User: An aspartate sits in a short loop between two strands of my target, an AtzH-like domain-containing protein from Actinoplanes. I have a nanobody designed against that site.

Target: MDADVIAEVGTAFEAYEKALIRNDVDAIIGFFAGDAVRYGLADMQIGLEEQRRWRLAQPPLPPGRRLKDTIIQAYGPDVAVVNTLFGYPGSEVLGRQSQTWVRLPEGWRIVAAHVSEPRGQPT

Starting nanobody: QVQLVESGGGLVQPGRSLRLSCAASGYKGTILYMAWYRQAPGKQRELVASIFIGGDADYADSVKGRFTISRDNGKNTVYLQMNSLKPEDTAVYYCNVDFGSYWGQGTQVTVSS

The predicted pose of the binder on its target:
Amino acid sequence: MDADVIAEVGTAFEAYEKALIRNDVDAIIGFFAGDAVRYGLADMQIGLEEQRRWRLAQPPLPPGRRLKDTIIQAYGPDVAVVNTLFGYPGSEVLGRQSQTWVRLPEGWRIVAAHVSEPRGQPT
Amino acid sequence: QVQLVESGGGLVQPGRSLRLSCAASGYKGTILYMAWYRQAPGKQRELVASIFIGGDADYADSVKGRFTISRDNGKNTVYLQMNSLKPEDTAVYYCNVDFGSYWGQGTQVTVSS
């Protein structure tokens, strides 16, 4: 059922977010499919080796990361999309995170990820 | 509009139990994080317990072993079972969703002999 898929993906997403917060690069990478594509704020990785290399070069995330208004949508038993806002203390700017999750033989995995922030309004 | 409504507070003697409930309405997505905070007079609001959608829970040291957080995802409701209550547990208890983004108005818990 969609509710079961939403709960499973929600649990996997929670574990992924915890791995991000503790900067556990091996755990983080384990949530991605081998051929996953990730667009970060200023970076892009195709496949796990590029992502591992990039994440090992980055400092840990600032403390106090919070999520807001998360939406998980199921599309059959094996595909889900997660969209969420995220933020940090001291900033009113909320980032946006979108992920496509697919149920593979090894478990739920991210196959595509995108992170963005709003820009100032056009003049 | 997201609304959080707490219930279940009251006046009880030390050693007794209370169960708090908080129902969320108007939330358009999936609530990943629900929590209980408390604030005693003259003190800062503190985290009591939190729970994620998959059931992973965390507790303040002062309540471990006495309090249990749980949630019913189908009802968007979080519960706090408070056993072996102490006078130090006296506070207004607040329901929280999305890491401080949404708050209820609170329910008073008073533990006094």

Expert: That aspartate is D69, numbering each chain sequentially rather than by an antibody scheme. The target's site includes strand residues R66 to K68, I71 and I72, and a helix bearing E14 and K18. All structures and binding outcomes here are predicted, not measured. Each mutant is compared with the baseline, the best design so far.

User: Is the Y27H mutant a better binder than the start?

Expert: No, it is predicted to be poorer. In the binder's CDR1, Y27 hydrogen-bonds to the backbone of target D69. Histidine only grazes D69 and T70, probably because it is too short to make that bond.

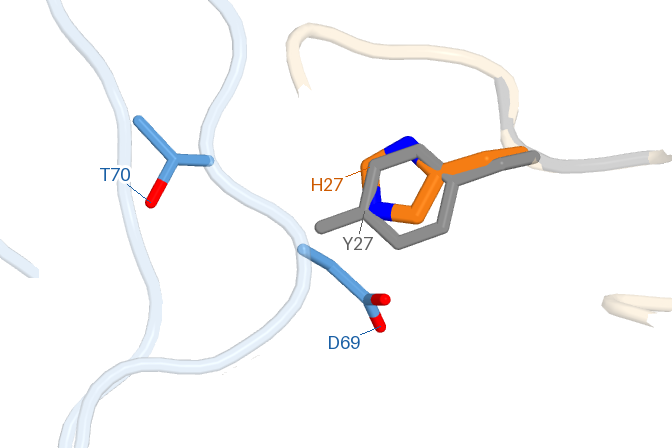
Y27H beside target D69 and T70, with the old side chain gray, the new one orange and target residues blue. The close-ups each come from a single predicted structure, whose polar contacts are dashed; some don't hold up in repeat predictions, and the text doesn't count them.

User: Should T30Q be avoided?

Expert: Yes, predicted binding drops sharply. T30, in CDR1, pairs backbone to backbone with target T70 and rests against I72. With glutamine, no reliable pose emerges. A compact, branched side chain may suit this close pairing better than a long, flexible one.

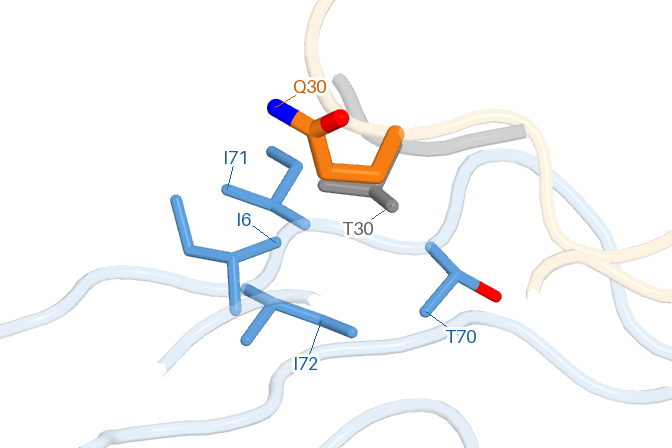
T30Q with target I6, T70, I71 and I72.

User: Does F99Q improve affinity?

Expert: Yes, computed affinity improves, and this becomes the baseline. F99, in CDR3, lies against target R66 and L67. Glutamine keeps the R66 contact and adds a hydrogen bond to it through its own backbone, although binder F52 loses touch with target K18. A flexible polar residue may settle more easily beside the arginine.

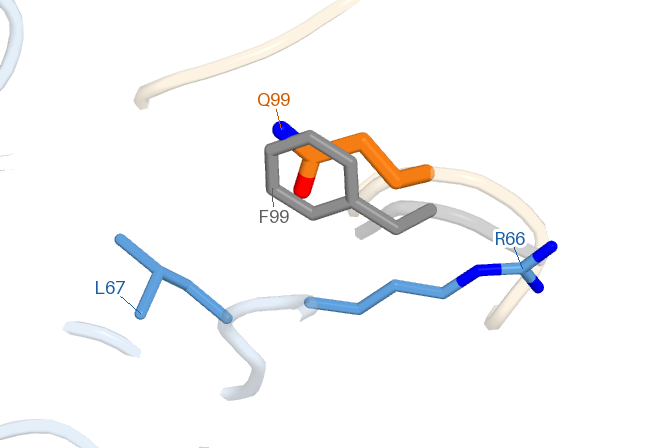
F99Q with target R66 and L67.

User: Does K28R strengthen, weaken or preserve binding?

Expert: It preserves it, by this prediction, so K28 stays. Either residue at this CDR1 position keeps a positive charge and just brushes target I71.

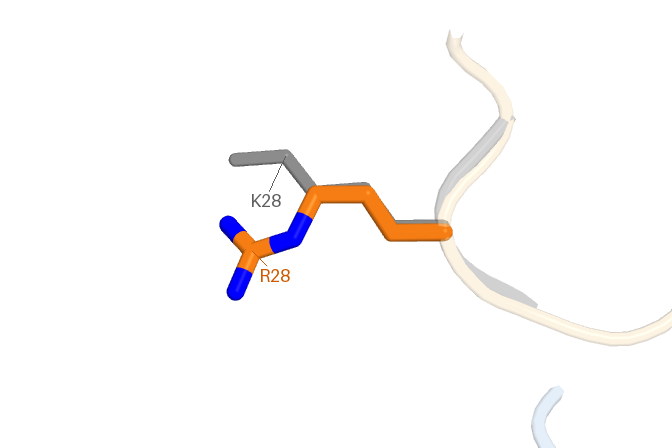
K28R, with no target residue near enough to draw.

User: Does combining F52D, Q99Y and S101T make a better binder?

Expert: No, the modelled binding is poorer. In CDR2, D52 keeps phenylalanine's contact with target E14 and gains a salt bridge to K18, but puts negative charge beside E14. In CDR3, Y99 and T101 retain the contacts with R66 and K68. Elsewhere, binder D56 loses its K18 bridge, and Y27 loses a bond the baseline makes to the target's T70 backbone. No single mutation can be blamed.

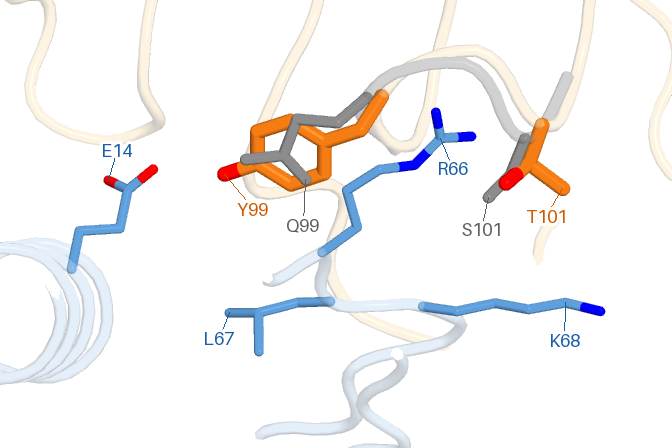
Q99Y and S101T with target E14, R66, L67 and K68.

User: Is D98E one to avoid?

Expert: Yes, expected binding falls steeply. Both acids at this CDR3 position touch target K68 and hydrogen-bond to the D69 backbone, despite D69's like charge. However, binder Y27 loses its D69 bond and D56 its K18 bridge. The extra methylene may nudge the other loops out of place.

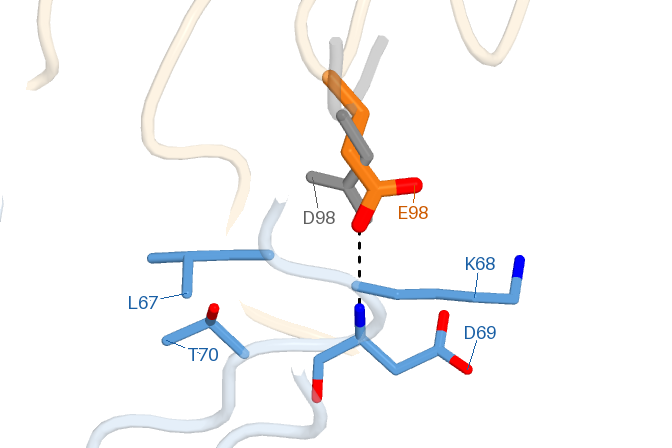
D98E with target L67, K68, D69 and T70.

User: Do Y27E, D56G and D58L together improve affinity?

Expert: No, predicted affinity drops greatly, with no dependable pose. The mutant gives up the tyrosine that bonds to the target's D69 and T70 backbone, and the CDR2 aspartate that pairs with K18. Binder D58 has no lasting contact to lose. The individual effects cannot be separated.

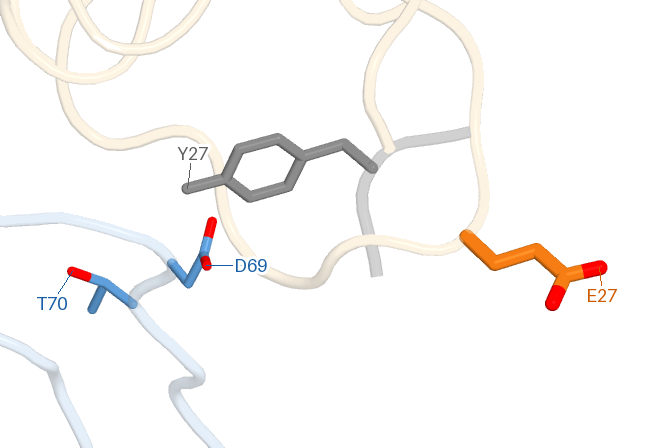
Y27E, overlaid on the baseline pose, with target D69 and T70.

User: What is your estimate for Y102L?

Expert: It weakens modelled binding severely. Y102, in CDR3, hydrogen-bonds to target D69. Leucine has no group that can do this, which may be why the mutant finds no convincing placement.

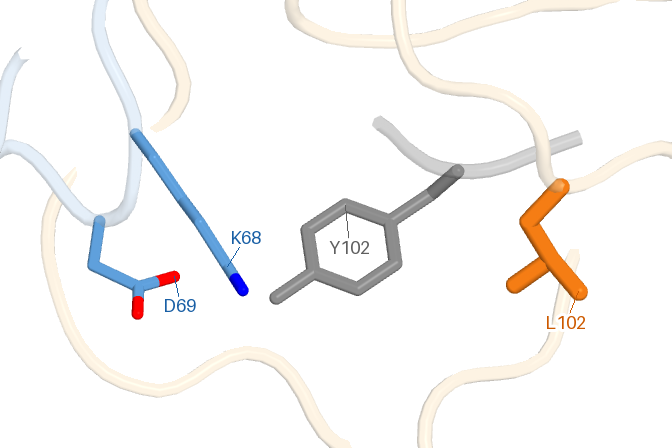
Y102L with target K68 and D69.

User: Is F52R a better binder than the baseline?

Expert: No, they are predicted to be on par, and the baseline stands. Arginine keeps the contact with target E14 and adds a salt bridge to it, but sits near positive K18, while binder D56 loses its K18 bridge. The gains and losses may cancel.

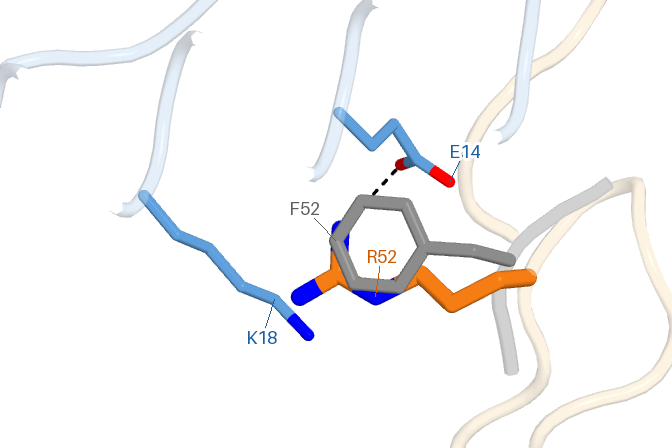
F52R with target E14 and K18.

User: Should I avoid Y27D with D56L and S101K?

Expert: Yes, computed binding falls a long way, and no trustworthy pose remains. The side chains that bond to the target's loop backbone and to K18 are replaced, and lysine takes over from a serine lying against target K68. Charge repulsion is plausible at 27 and 101, but neither is isolated.

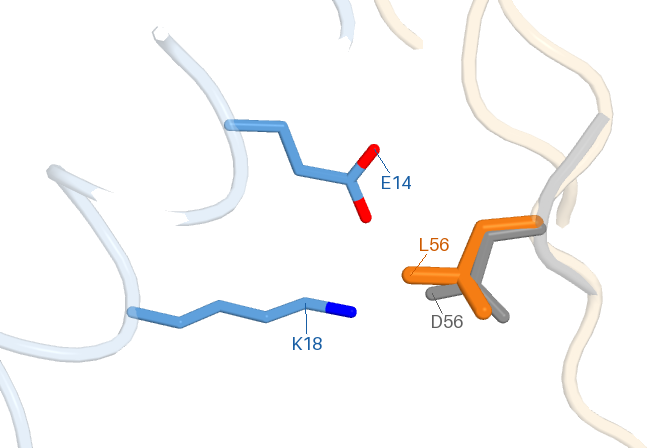
D56L, overlaid on the baseline pose, with target E14 and K18.

User: Does Y27I improve affinity?

Expert: No, expected affinity drops heavily, and the binder has no clear pose. Isoleucine cannot replace tyrosine's hydrogen bonds to the target's D69 and T70 backbone. Taken with histidine, this suggests the position needs both reach and a hydrogen-bonding tip.

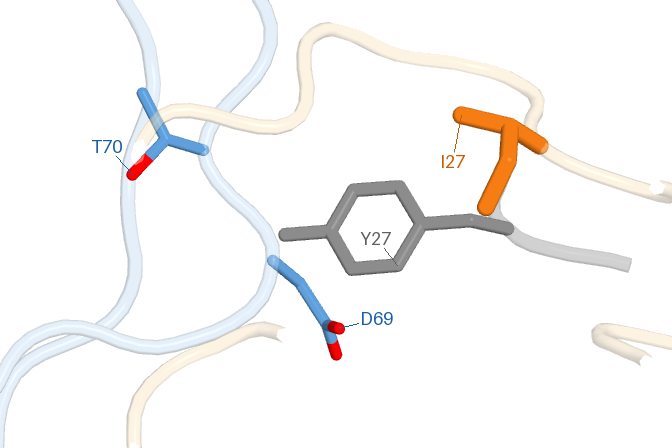
Y27I with target D69 and T70.

User: Does Y102E strengthen, weaken or preserve binding?

Expert: It weakens it greatly, by this prediction. Tyrosine's bond to target D69 disappears, and glutamate makes no lasting contact. The binder shifts: its Y33 and F52 find target E14 and G10, while Y27 releases the loop backbone and L32 leaves target F13. Like leucine, a charged glutamate cannot donate a hydrogen bond, and D69 may also repel it.

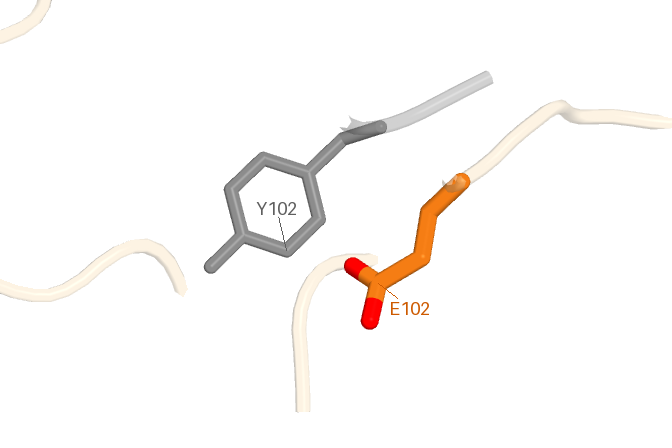
Y102E, with the old binder overlaid on the new pose and no target residue near enough to draw.

User: Is the mutant with Y27K, D56S and G100R a better binder?

Expert: No, it is predicted to be much poorer. K27 trades tyrosine's backbone bonds for a salt bridge to target D69. S56 loses the K18 bridge and only skims E14. In CDR3, R100 brings positive charge near target R66, which glycine merely brushes. The new salt bridge does not rescue the combination.

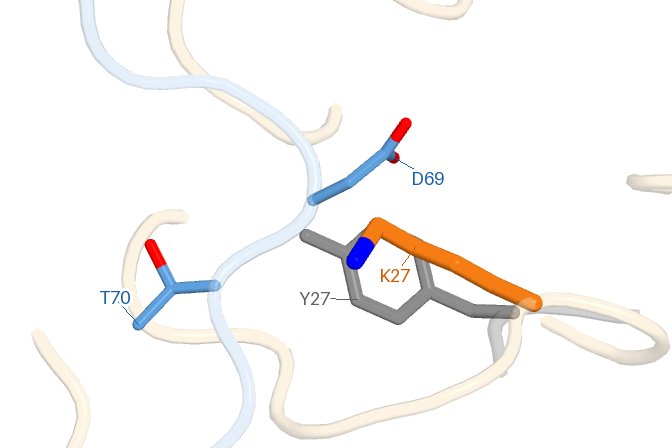
Y27K with target D69 and T70.

User: Should Y27N with D98S and S101W be avoided?

Expert: Yes, modelled binding drops sharply. W101 extends serine's K68 contact to target R66 and L94, and hydrogen-bonds to the L67 backbone. But N27 makes no persistent contact, and S98 gives up aspartate's hold on K68 and the D69 backbone. Those losses probably outweigh any gain, though tryptophan's own effect is unknown.

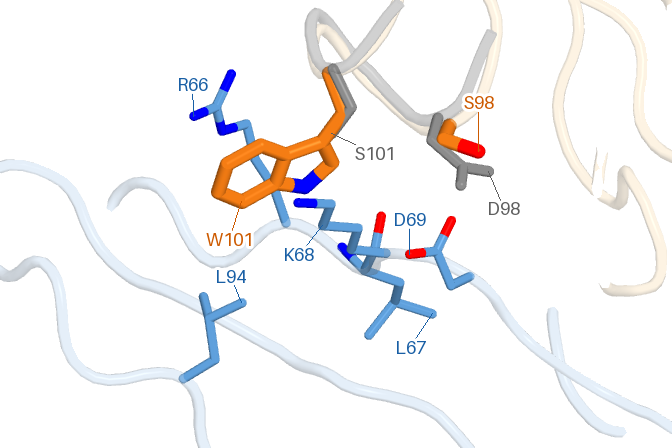
S101W and D98S with target R66, L67, K68, D69 and L94.

User: Do F52D, G54S and A57T together improve affinity?

Expert: Yes, predicted affinity improves, making this the baseline. D52 again touches target E14 and bridges to K18, and this time binder D56 keeps its bridge too. S54 rests against target T11, which glycine only grazes, and the backbones of S54 and I53 hydrogen-bond to E14. Position 57 stays clear of the target, and binder T30 loses a bond to the I72 backbone. CDR2 seems to fit the helix more closely, but the credit belongs to the set, especially as F52D also appears in a poorer mutant.

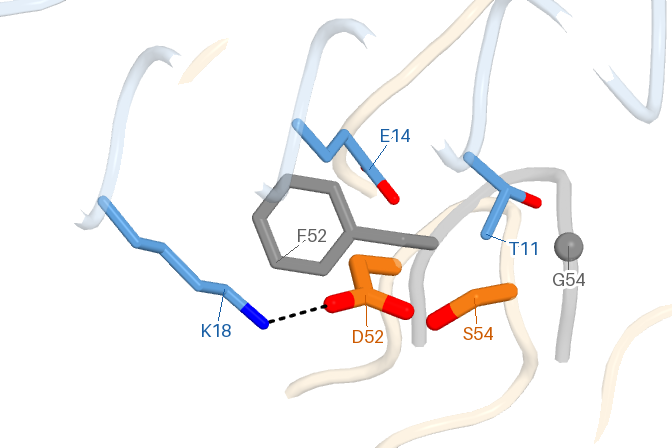
F52D and G54S with target T11, E14 and K18.

User: What is your estimate for Y102A?

Expert: It weakens computed binding drastically, leaving no credible pose. In this baseline, Y102 lies against target K68 as well as bonding to D69. Alanine is too small for the first role and lacks the hydroxyl for the second.

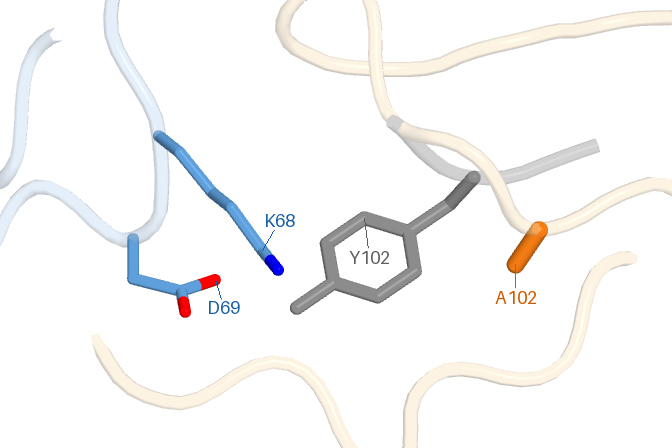
Y102A, overlaid on the baseline pose, with target K68 and D69.

User: Is I53F a better binder than the baseline?

Expert: Yes, it is predicted to be better, and it is carried forward. Phenylalanine keeps isoleucine's contacts with target G10 and E14, including the backbone hydrogen bond, and also reaches A7. Those small alanine and glycine residues probably leave room on the helix for a broad ring. Binder S54 gains a side-chain bond to E14 but leaves T11, and L32 loses a contact with E14.

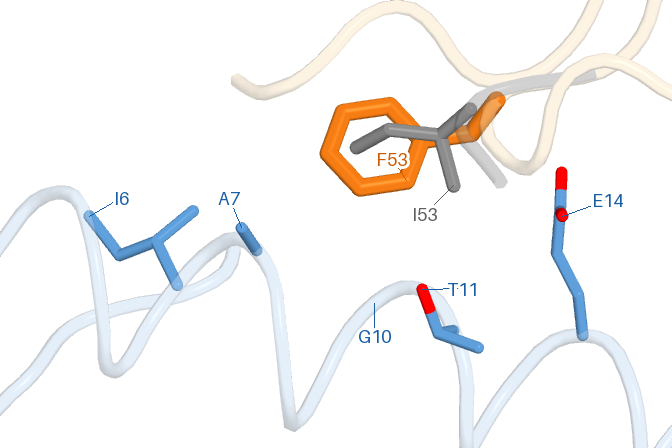
I53F with target I6, A7, G10, T11 and E14.

User: Which design is best overall, and what does this target want?

Expert: The best carries F52D, I53F, G54S, A57T and F99Q. It is predicted to bind far better than the start, with a confidently modelled interface.

Final nanobody: QVQLVESGGGLVQPGRSLRLSCAASGYKGTILYMAWYRQAPGKQRELVASIDFSGDTDYADSVKGRFTISRDNGKNTVYLQMNSLKPEDTAVYYCNVDQGSYWGQGTQVTVSS

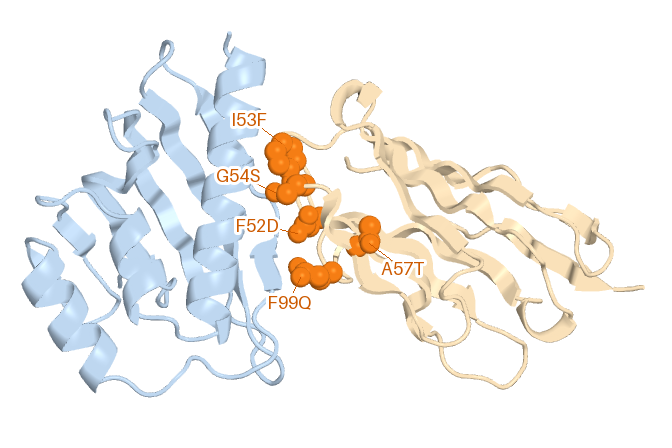
The final complex, with the target pale blue, the binder pale orange and side chains that differ from the start as orange spheres.

At the target's D69 loop and neighboring strands, the predictions favor keeping the original contacts. Those are tyrosines at binder positions 27 and 102 for long-reaching hydrogen bonds, a short aspartate at 98, and a compact threonine at 30. Beside target R66, they prefer glutamine to phenylalanine at 99. Binder L32 covers target F13 and T70, though it is never varied.

Along the helix, they favor an aromatic ring at 53 over target A7 and G10. The best design also has serine at 54 bonding to E14 and aspartates at 52 and 56 pairing with K18, although those are supported only in combination. Positions 28 and 52 each tolerate arginine.

The predictions argue against replacing either tyrosine, lengthening the side chains at 30 or 98, or accepting a new contact at the cost of the hydrogen bonds to the target's D69 loop.